The target is an HTH rpiR-type domain-containing protein from Ramlibacter.

Target sequence: MLDRIRSMGPRLPPAERRVGELALKDPAAFSRWPVSEIAKRSGVSTPTVVRFCRSLGYDGLTDLKERLARMTSTEPPHGR

Starting antibody Fv, numbered sequentially along each chain: VH: EVQLVESGGGVVQPGRSLRLSCAASGFTFSDYNMHWVRQAPGRGLEWVAVIAYNGGFKHYVDSVKGRFTISRDNSKNTLYLQMNSLRAEDTAVYFCASMSGDGDDIRNYWGQGTLVTVSS VL: DIQMTQSPSSLSASVGDRVTITCRASQSFSSLLNWYQQKPGKAPNLLIFAASNLASGVPSRFSGSGSGTEFTLTISSLQPEDFAAYYCLQREFGVRTFGQGTRLEIK

Computed backbone of the complex, before any changes:
């Protein structure tokens, strides 16, 4: 997730790039904020936040937020 | 009224190519990610590929990587799947879909599919 | 790679029955799991997204639950129009994977 945001960053439209920068700065908080708070903090419209998610191949903000929440969890499964 | 209409299916020999098209209407096509999903006769669904609303991101199931290319032309409201080096296991009905998962903007639009048969 | 195993492969039930369909992942992932219904000769239709969220226009008798490796679709009181195939779809790792499907037959 975060690596995709970083690698896609230069190719994102400028407004969507600002959303991406916010997500990289604080992924855990980003995952908890409603769409209106993300838009406000990024200086973009709420449709722009949704377009950011779609630029990364996700269907919408719910999809992205669930992935971010898992990645920022303090309880990773003990894997092999 | 939303419509997705696939075309370009047919019967071809292994190793040949086909190009599928999906004509979209009734919604702002350029706002949404688009998908291809296939279903072999009598079998289950298999997701094939996604393309971002602006074409800037593409992803594929491993079995088609390097052989299939998803693309779109937003000026024509059309989604494409270029299928090269076709194999018997690519035989399926191919659906184009808008598979939105957001709670406020749930999109669940599918075409009726186009049949691709790969046989000698 | 995540494998999705759906059970049962087929199921017979009567109108009014409670039906549960399970999808198991080969490894733990987020709640990025959808459920779809498909009637013969038709395209699939979204029922549940993100494991537990009911899609617009879907009857409330459908519900989803689960996390990690095990997810369930429940129909609380089976209706004649629920006679269909059902698929889960995982969406987390860029490669999306359907379960092999469950055929629900009314008896």

Every structure and binding outcome described here is computed, not measured.

## Design 1: VH N33V + VL S31H + VL E92S

In CDR-H1, VH Asn33 hydrogen-bonds to the backbone of target Arg54 and Tyr58. VL Ser31 in CDR-L1 grazes target Glu66, and VL Glu92 in CDR-L3 forms a salt bridge with target Arg70. This variant is predicted to lose a great deal of affinity against the starting antibody, which remains our reference. No reliable pose emerges. Valine cannot make the asparagine's side-chain hydrogen bonds, a plausible cause, but any of the mutations could contribute.

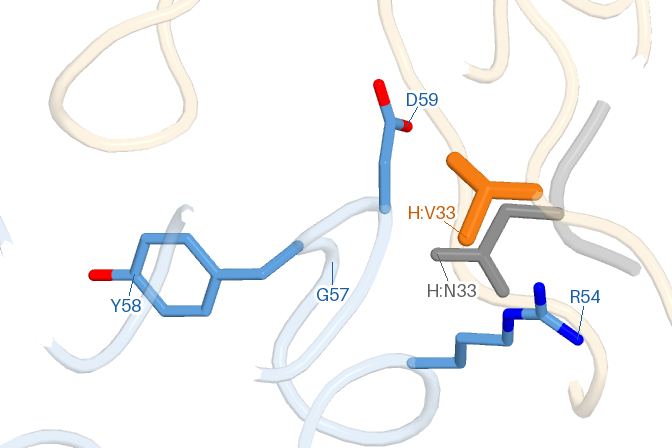
VH N33V near target Arg54, Gly57, Tyr58 and Asp59, with the old side chain gray, the new one orange and target residues blue. These views use one predicted model apiece and draw its polar contacts as dashes; the text goes by what most predictions agree on, which may be fewer bonds.

## Design 2: VL S28P + VL E92D

VL Ser28 in CDR-L1 makes a backbone hydrogen bond to target Arg70, the partner of VL Glu92. With these mutations, engagement is expected to be preserved, so the reference stands. The proline keeps the backbone bond, while the shorter aspartate pairs with target Arg67 instead. Either arginine seems an acceptable partner.

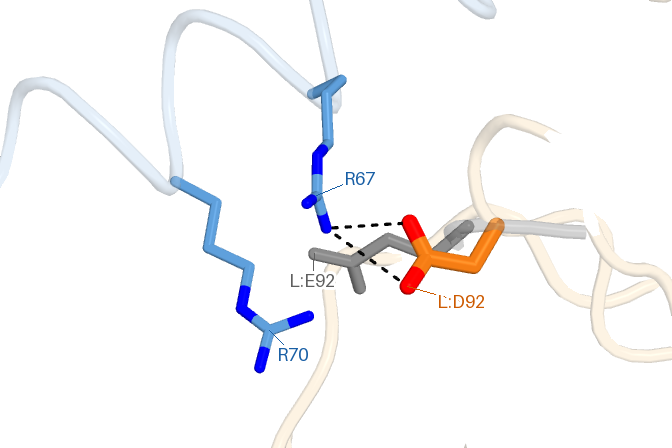
VL E92D with target Arg67 and Arg70.

## Design 3: VH M99H

VH Met99 in CDR-H3 only brushes target Asp59. The modelled interface with histidine is about as good as that of the reference, which we keep. The ring rests against Asp59, but VH Tyr53 loses its hydrogen bond to target Ser55, and the two changes may cancel.

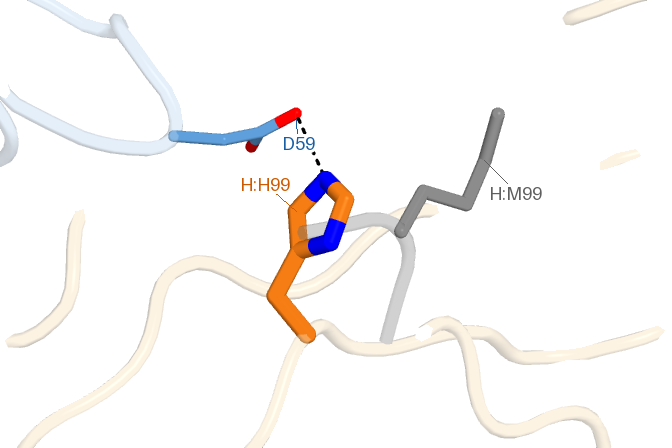
VH M99H beside target Asp59, with the old binder laid onto the new pose.

## Design 4: VH Y32F + VL F29Y + VL R91Y

VH Tyr32 in CDR-H1 lies against target Arg54, VL Phe29 in CDR-L1 skims Arg70, and VL Arg91 in CDR-L3 forms salt bridges with target Asp59 and Asp63. The predicted effect is that binding gets neither stronger nor weaker, and the reference is unchanged. VH Phe32 still meets Arg54, and VL Tyr29 stays peripheral. VL Tyr91 trades the salt bridges for packing against Asp59. New CDR-H3 contacts with that aspartate may compensate.

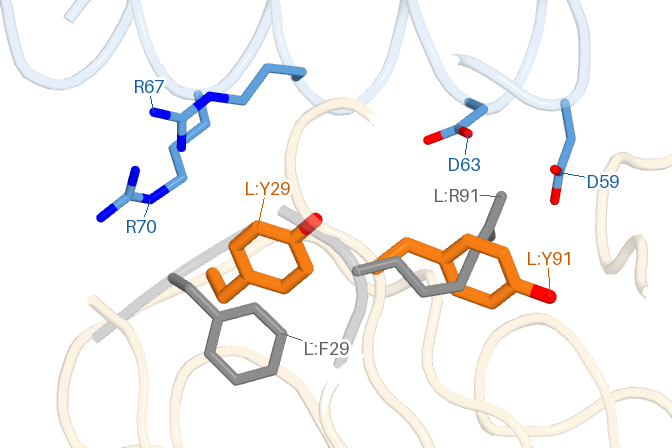
VL R91Y + VL F29Y with target Asp59, Asp63, Arg67 and Arg70.

## Design 5: VH Y32F + VH S100D + VH G101Q

Here the same VH Tyr32 mutation joins two in CDR-H3, where VH Ser100 lightly touches target Arg54 and Asp59, and VH Gly101 grazes Asp59 and Thr62. Predicted affinity holds level, and nothing is carried forward. VH Asp100 gains a salt bridge to Arg54 but sits near the like charge of Asp59, probably a mixed blessing. VH Gln101 makes a backbone hydrogen bond to Asp59, while VH Asn33 loses its bond to Arg54.

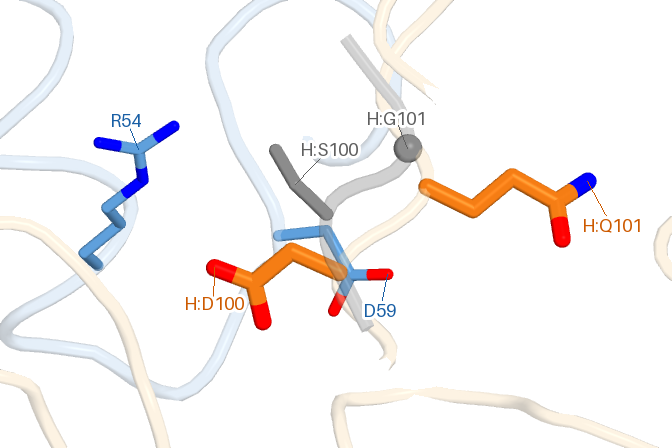
VH S100D + VH G101Q with target Arg54 and Asp59.

## Design 6: VH G101V

VH Gly101, with its slight contact to target Asp59 and Thr62, now changes alone. With valine, the complex is predicted to be far more stable, and this becomes the reference. The valine's backbone hydrogen-bonds to Asp59, and VH Ser100 settles against the same residue. That bond also appears in designs 4 and 5 without a net gain, so it is unlikely to be the whole story. I suspect that replacing flexible glycine with a β-branched residue steadies the loop.

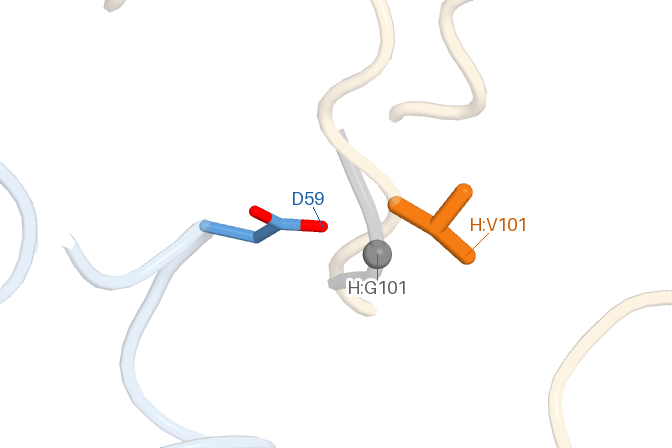
VH G101V beside target Asp59.

## Design 7: VH A52S

VH Ala52 in CDR-H2 sits against target Ser55. Serine gives parity in predicted affinity and is not adopted. It makes the same contact, and its hydroxyl apparently finds nothing useful to do.

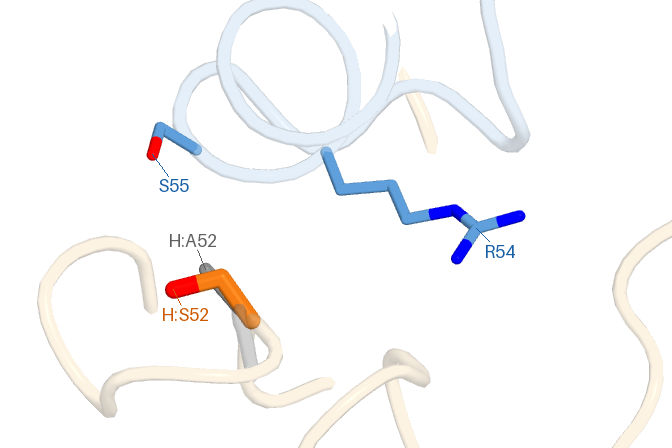
VH A52S near target Arg54 and Ser55.

## Design 8: VH N33L

This isolates VH Asn33, which packs against target Arg54 and bonds to the backbone there and at Tyr58. If the antibody takes on leucine, engagement is expected to be impaired, so asparagine stays. Leucine only leans on target Gly57, and VH Tyr53 loses its packing with Arg54. The exposed backbone at the end of this target helix seems to need a polar partner, which would also fit the valine in design 1.

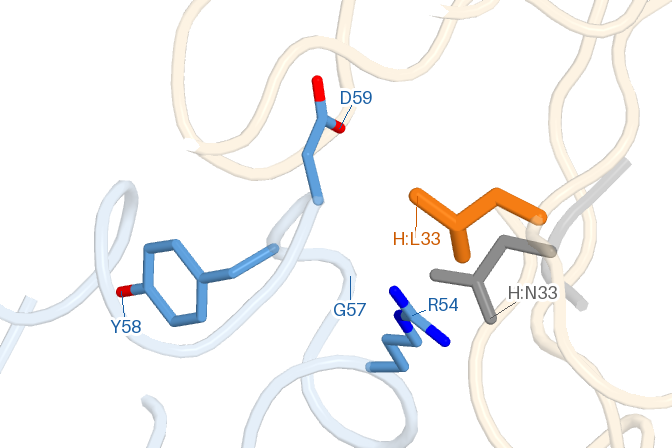
VH N33L with target Arg54, Gly57, Tyr58 and Asp59.

## Design 9: VH D102N

VH Asp102 in CDR-H3 lies along target Asp59 and Gly60 and hydrogen-bonds to the backbone of Leu61 and Thr62. The predicted interface with asparagine roughly equals that of the reference, which stays. Only the Gly60 contact survives, and the contacts do not explain why that costs so little.

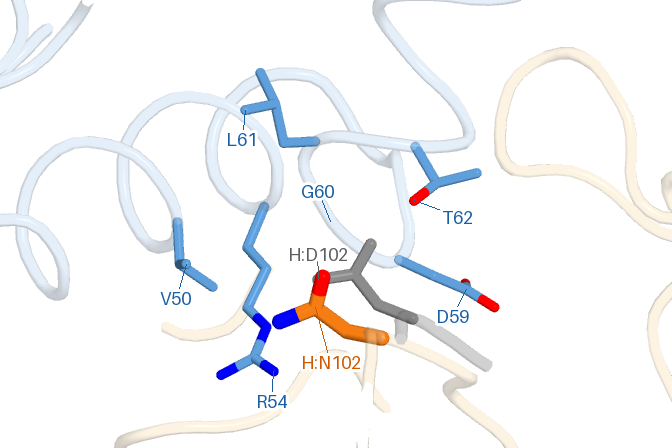
VH D102N with target Val50, Arg54, Asp59, Gly60, Leu61 and Thr62.

## Design 10: VH S100Y

In the reference, VH Ser100 rests against target Asp59. The effect of tyrosine is much weaker predicted binding, and we keep serine. The tyrosine hydrogen-bonds to target Arg54 and packs against both residues, but VH Asp105 loses its salt bridge to Arg54, and CDR-H2 loses contacts with target Ser55 and Leu56. New VL contacts do not make up for this. Since the smaller aspartate is tolerated in design 5, bulk is the probable trouble.

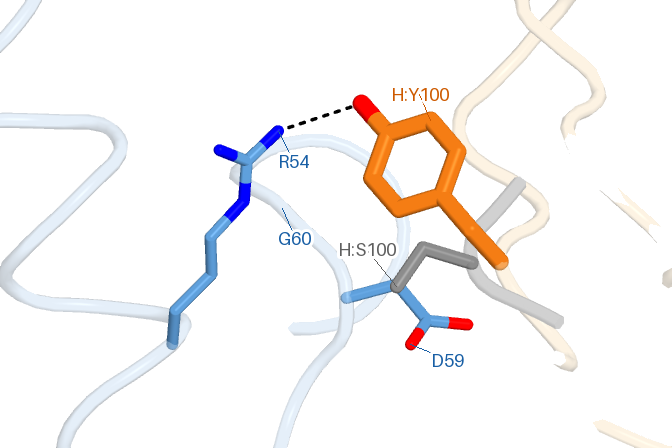
VH S100Y with target Arg54, Asp59 and Gly60.

## Design 11: VH Y53K + VH V101A + VL F29W

VH Tyr53 in CDR-H2 hydrogen-bonds to target Glu16 and lies across Arg51, Arg54 and Ser55. VH Val101 bonds through its backbone to target Asp59, and VL Phe29 skims Arg70. Predicted affinity falls far below that of the reference, which is retained. VH Lys53 forms a salt bridge with Glu16, VH Ala101 keeps the backbone bond, and VL Trp29 packs against Arg70. However, VH Asn33 loses its bond to Arg54 and VL Arg91 its bridge to target Asp63. Placing lysine beside two arginines may hurt, as may losing valine's branching, but we cannot separate the effects.

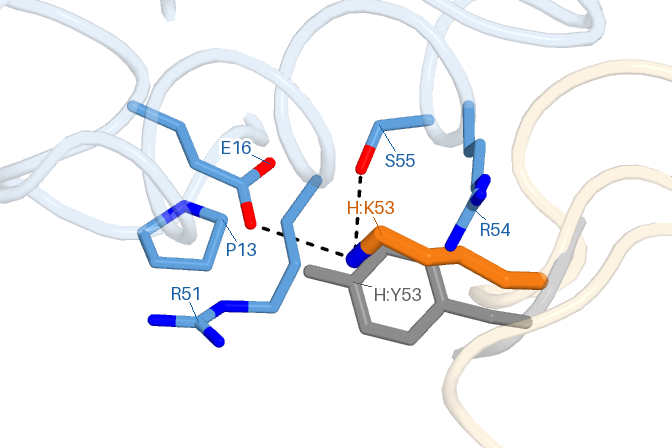
VH Y53K with target Pro13, Glu16, Arg51, Arg54 and Ser55.

## Design 12: VH G56V + VL L32T

VH Gly56 in CDR-H2 hardly reaches target Met8, while VL Leu32 in CDR-L1 lies against target Asp63 and Glu66. With both mutations the complex is expected to be more stable, making this the new reference. VH Val56 packs against Met8 and Arg11 and makes a backbone hydrogen bond to Arg11. VL Thr32 largely withdraws, while VL Glu92 gains a salt bridge to target Arg67. The valine's added nonpolar contact is an appealing explanation, though neither mutation is tested alone.

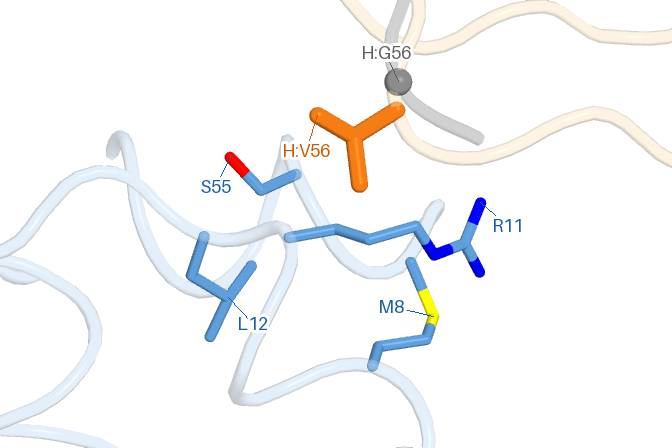
VH G56V with target Met8, Arg11, Leu12 and Ser55.

## Design 13: VH A52S

VH Ala52, still against target Ser55, changes again on this new background. Predicted affinity is again about level, and alanine stays. Serine reproduces the contact, so either small residue seems to fit.

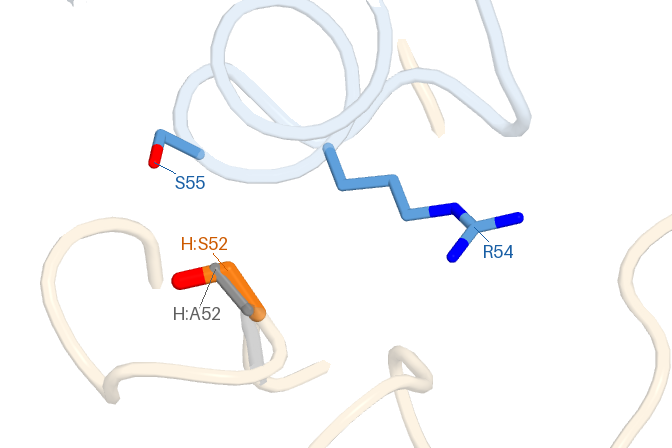
VH A52S beside target Arg54 and Ser55.

## Design 14: VH F57Y + VL T32L + VL G94Y

VH Phe57 in CDR-H2 covers target Arg4, Met8, Leu56 and Gly57. VL Thr32 grazes target Glu66, and VL Gly94 in CDR-L3 brushes Gly57. With these mutations, engagement is predicted to be enhanced, and all are carried forward. VH Tyr57 covers the same patch, the restored VL Leu32 now meets target Arg67, and VL Tyr94 packs against Arg4. VL Glu92 swaps its salt bridge to Arg67 for a backbone hydrogen bond. Broader packing against arginines may account for the gain, but the credit belongs to the set.

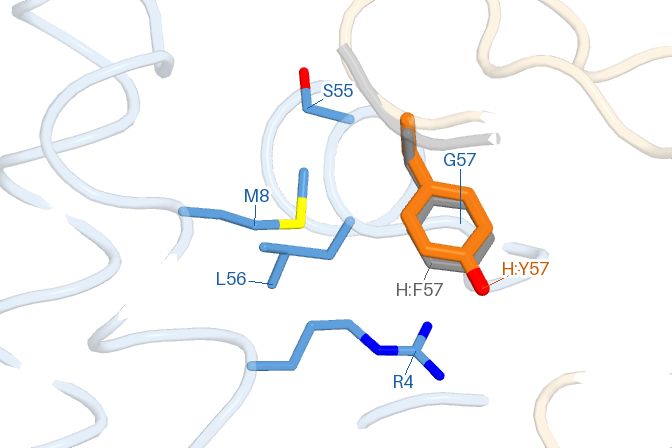
VH F57Y with target Arg4, Met8, Ser55, Leu56 and Gly57.

## Design 15: VH D31E + VH Y53H + VH Y57E

VH Asp31 in CDR-H1 makes a backbone hydrogen bond to target Arg54. VH Tyr53 spans target Glu16, Arg51, Arg54 and Ser55, and VH Tyr57 covers the patch around Met8. The predicted interface is far worse than that of the reference, which stands. The pose shifts. VH Glu31 and VH Glu57 form salt bridges with target Arg51 and Arg11 respectively, but VH Glu57 keeps only Met8 of the old patch. VH His53 misses Glu16, and VH Asn33 loses its bond to target Tyr58. Exposed charge pairs probably cannot replace the aromatic packing, although no single mutation can be blamed.

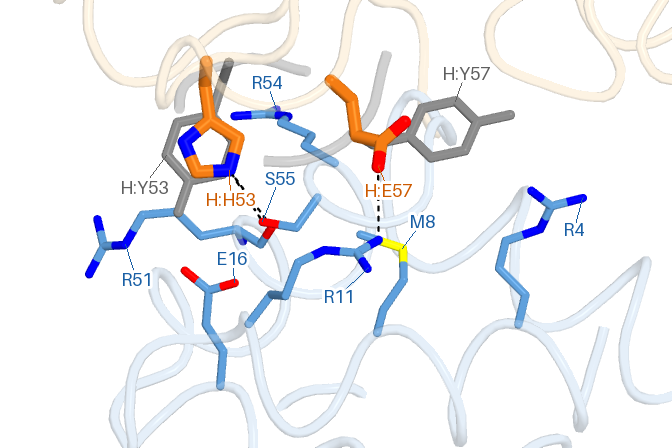
VH Y53H + VH Y57E with target Arg4, Met8, Arg11, Glu16, Arg51, Arg54 and Ser55.

## What the target wants

The best overall is design 14, which carries VH G56V + VH F57Y + VH G101V + VL G94Y. Its modelled interface is confident, and it is predicted to bind far better than the starting antibody.

Final sequence: VH: EVQLVESGGGVVQPGRSLRLSCAASGFTFSDYNMHWVRQAPGRGLEWVAVIAYNGVYKHYVDSVKGRFTISRDNSKNTLYLQMNSLRAEDTAVYFCASMSVDGDDIRNYWGQGTLVTVSS VL: DIQMTQSPSSLSASVGDRVTITCRASQSFSSLLNWYQQKPGKAPNLLIFAASNLASGVPSRFSGSGSGTEFTLTISSLQPEDFAAYYCLQREFYVRTFGQGTRLEIK

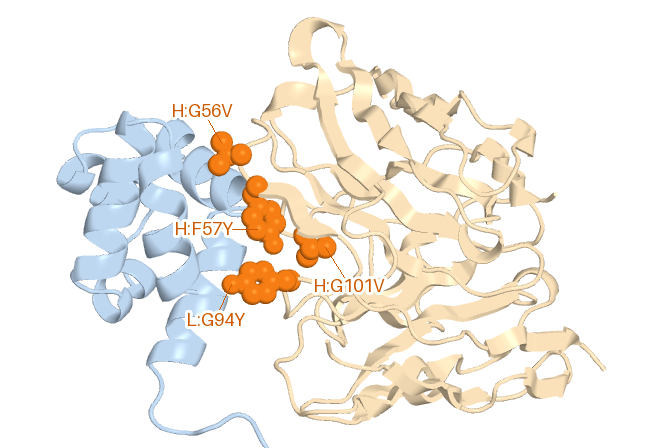
The final complex, with the target pale blue, the binder pale orange and side chains that differ from the start as orange spheres.

The predictions favor a grip centered on target Arg54 to Asp59. VH Asn33 supplies polar partners for the target backbone, VH Asp105 pairs with Arg54, and VL Arg91 and VL Arg96 pair with Asp59, though VL Arg91 is replaceable in one combination. In CDR-H3, the clearest single preference is valine at VH 101, next to a small residue at VH 100.

Around that core, the models favor tyrosine at VH 53, a small residue at VH 52, valine at VH 56 and an aromatic ring at VH 57. On the other chain, VL Leu32 and VL Tyr94 pack against target Arg67 and Arg4. Apart from VH 52, these preferences rest on combined mutations.

The predictions argue against aliphatic residues at VH 33, bulk at VH 100 and trading the CDR-H2 aromatics for charges. Although this surface is rich in arginine, extra salt bridges are no guarantee of better predicted binding.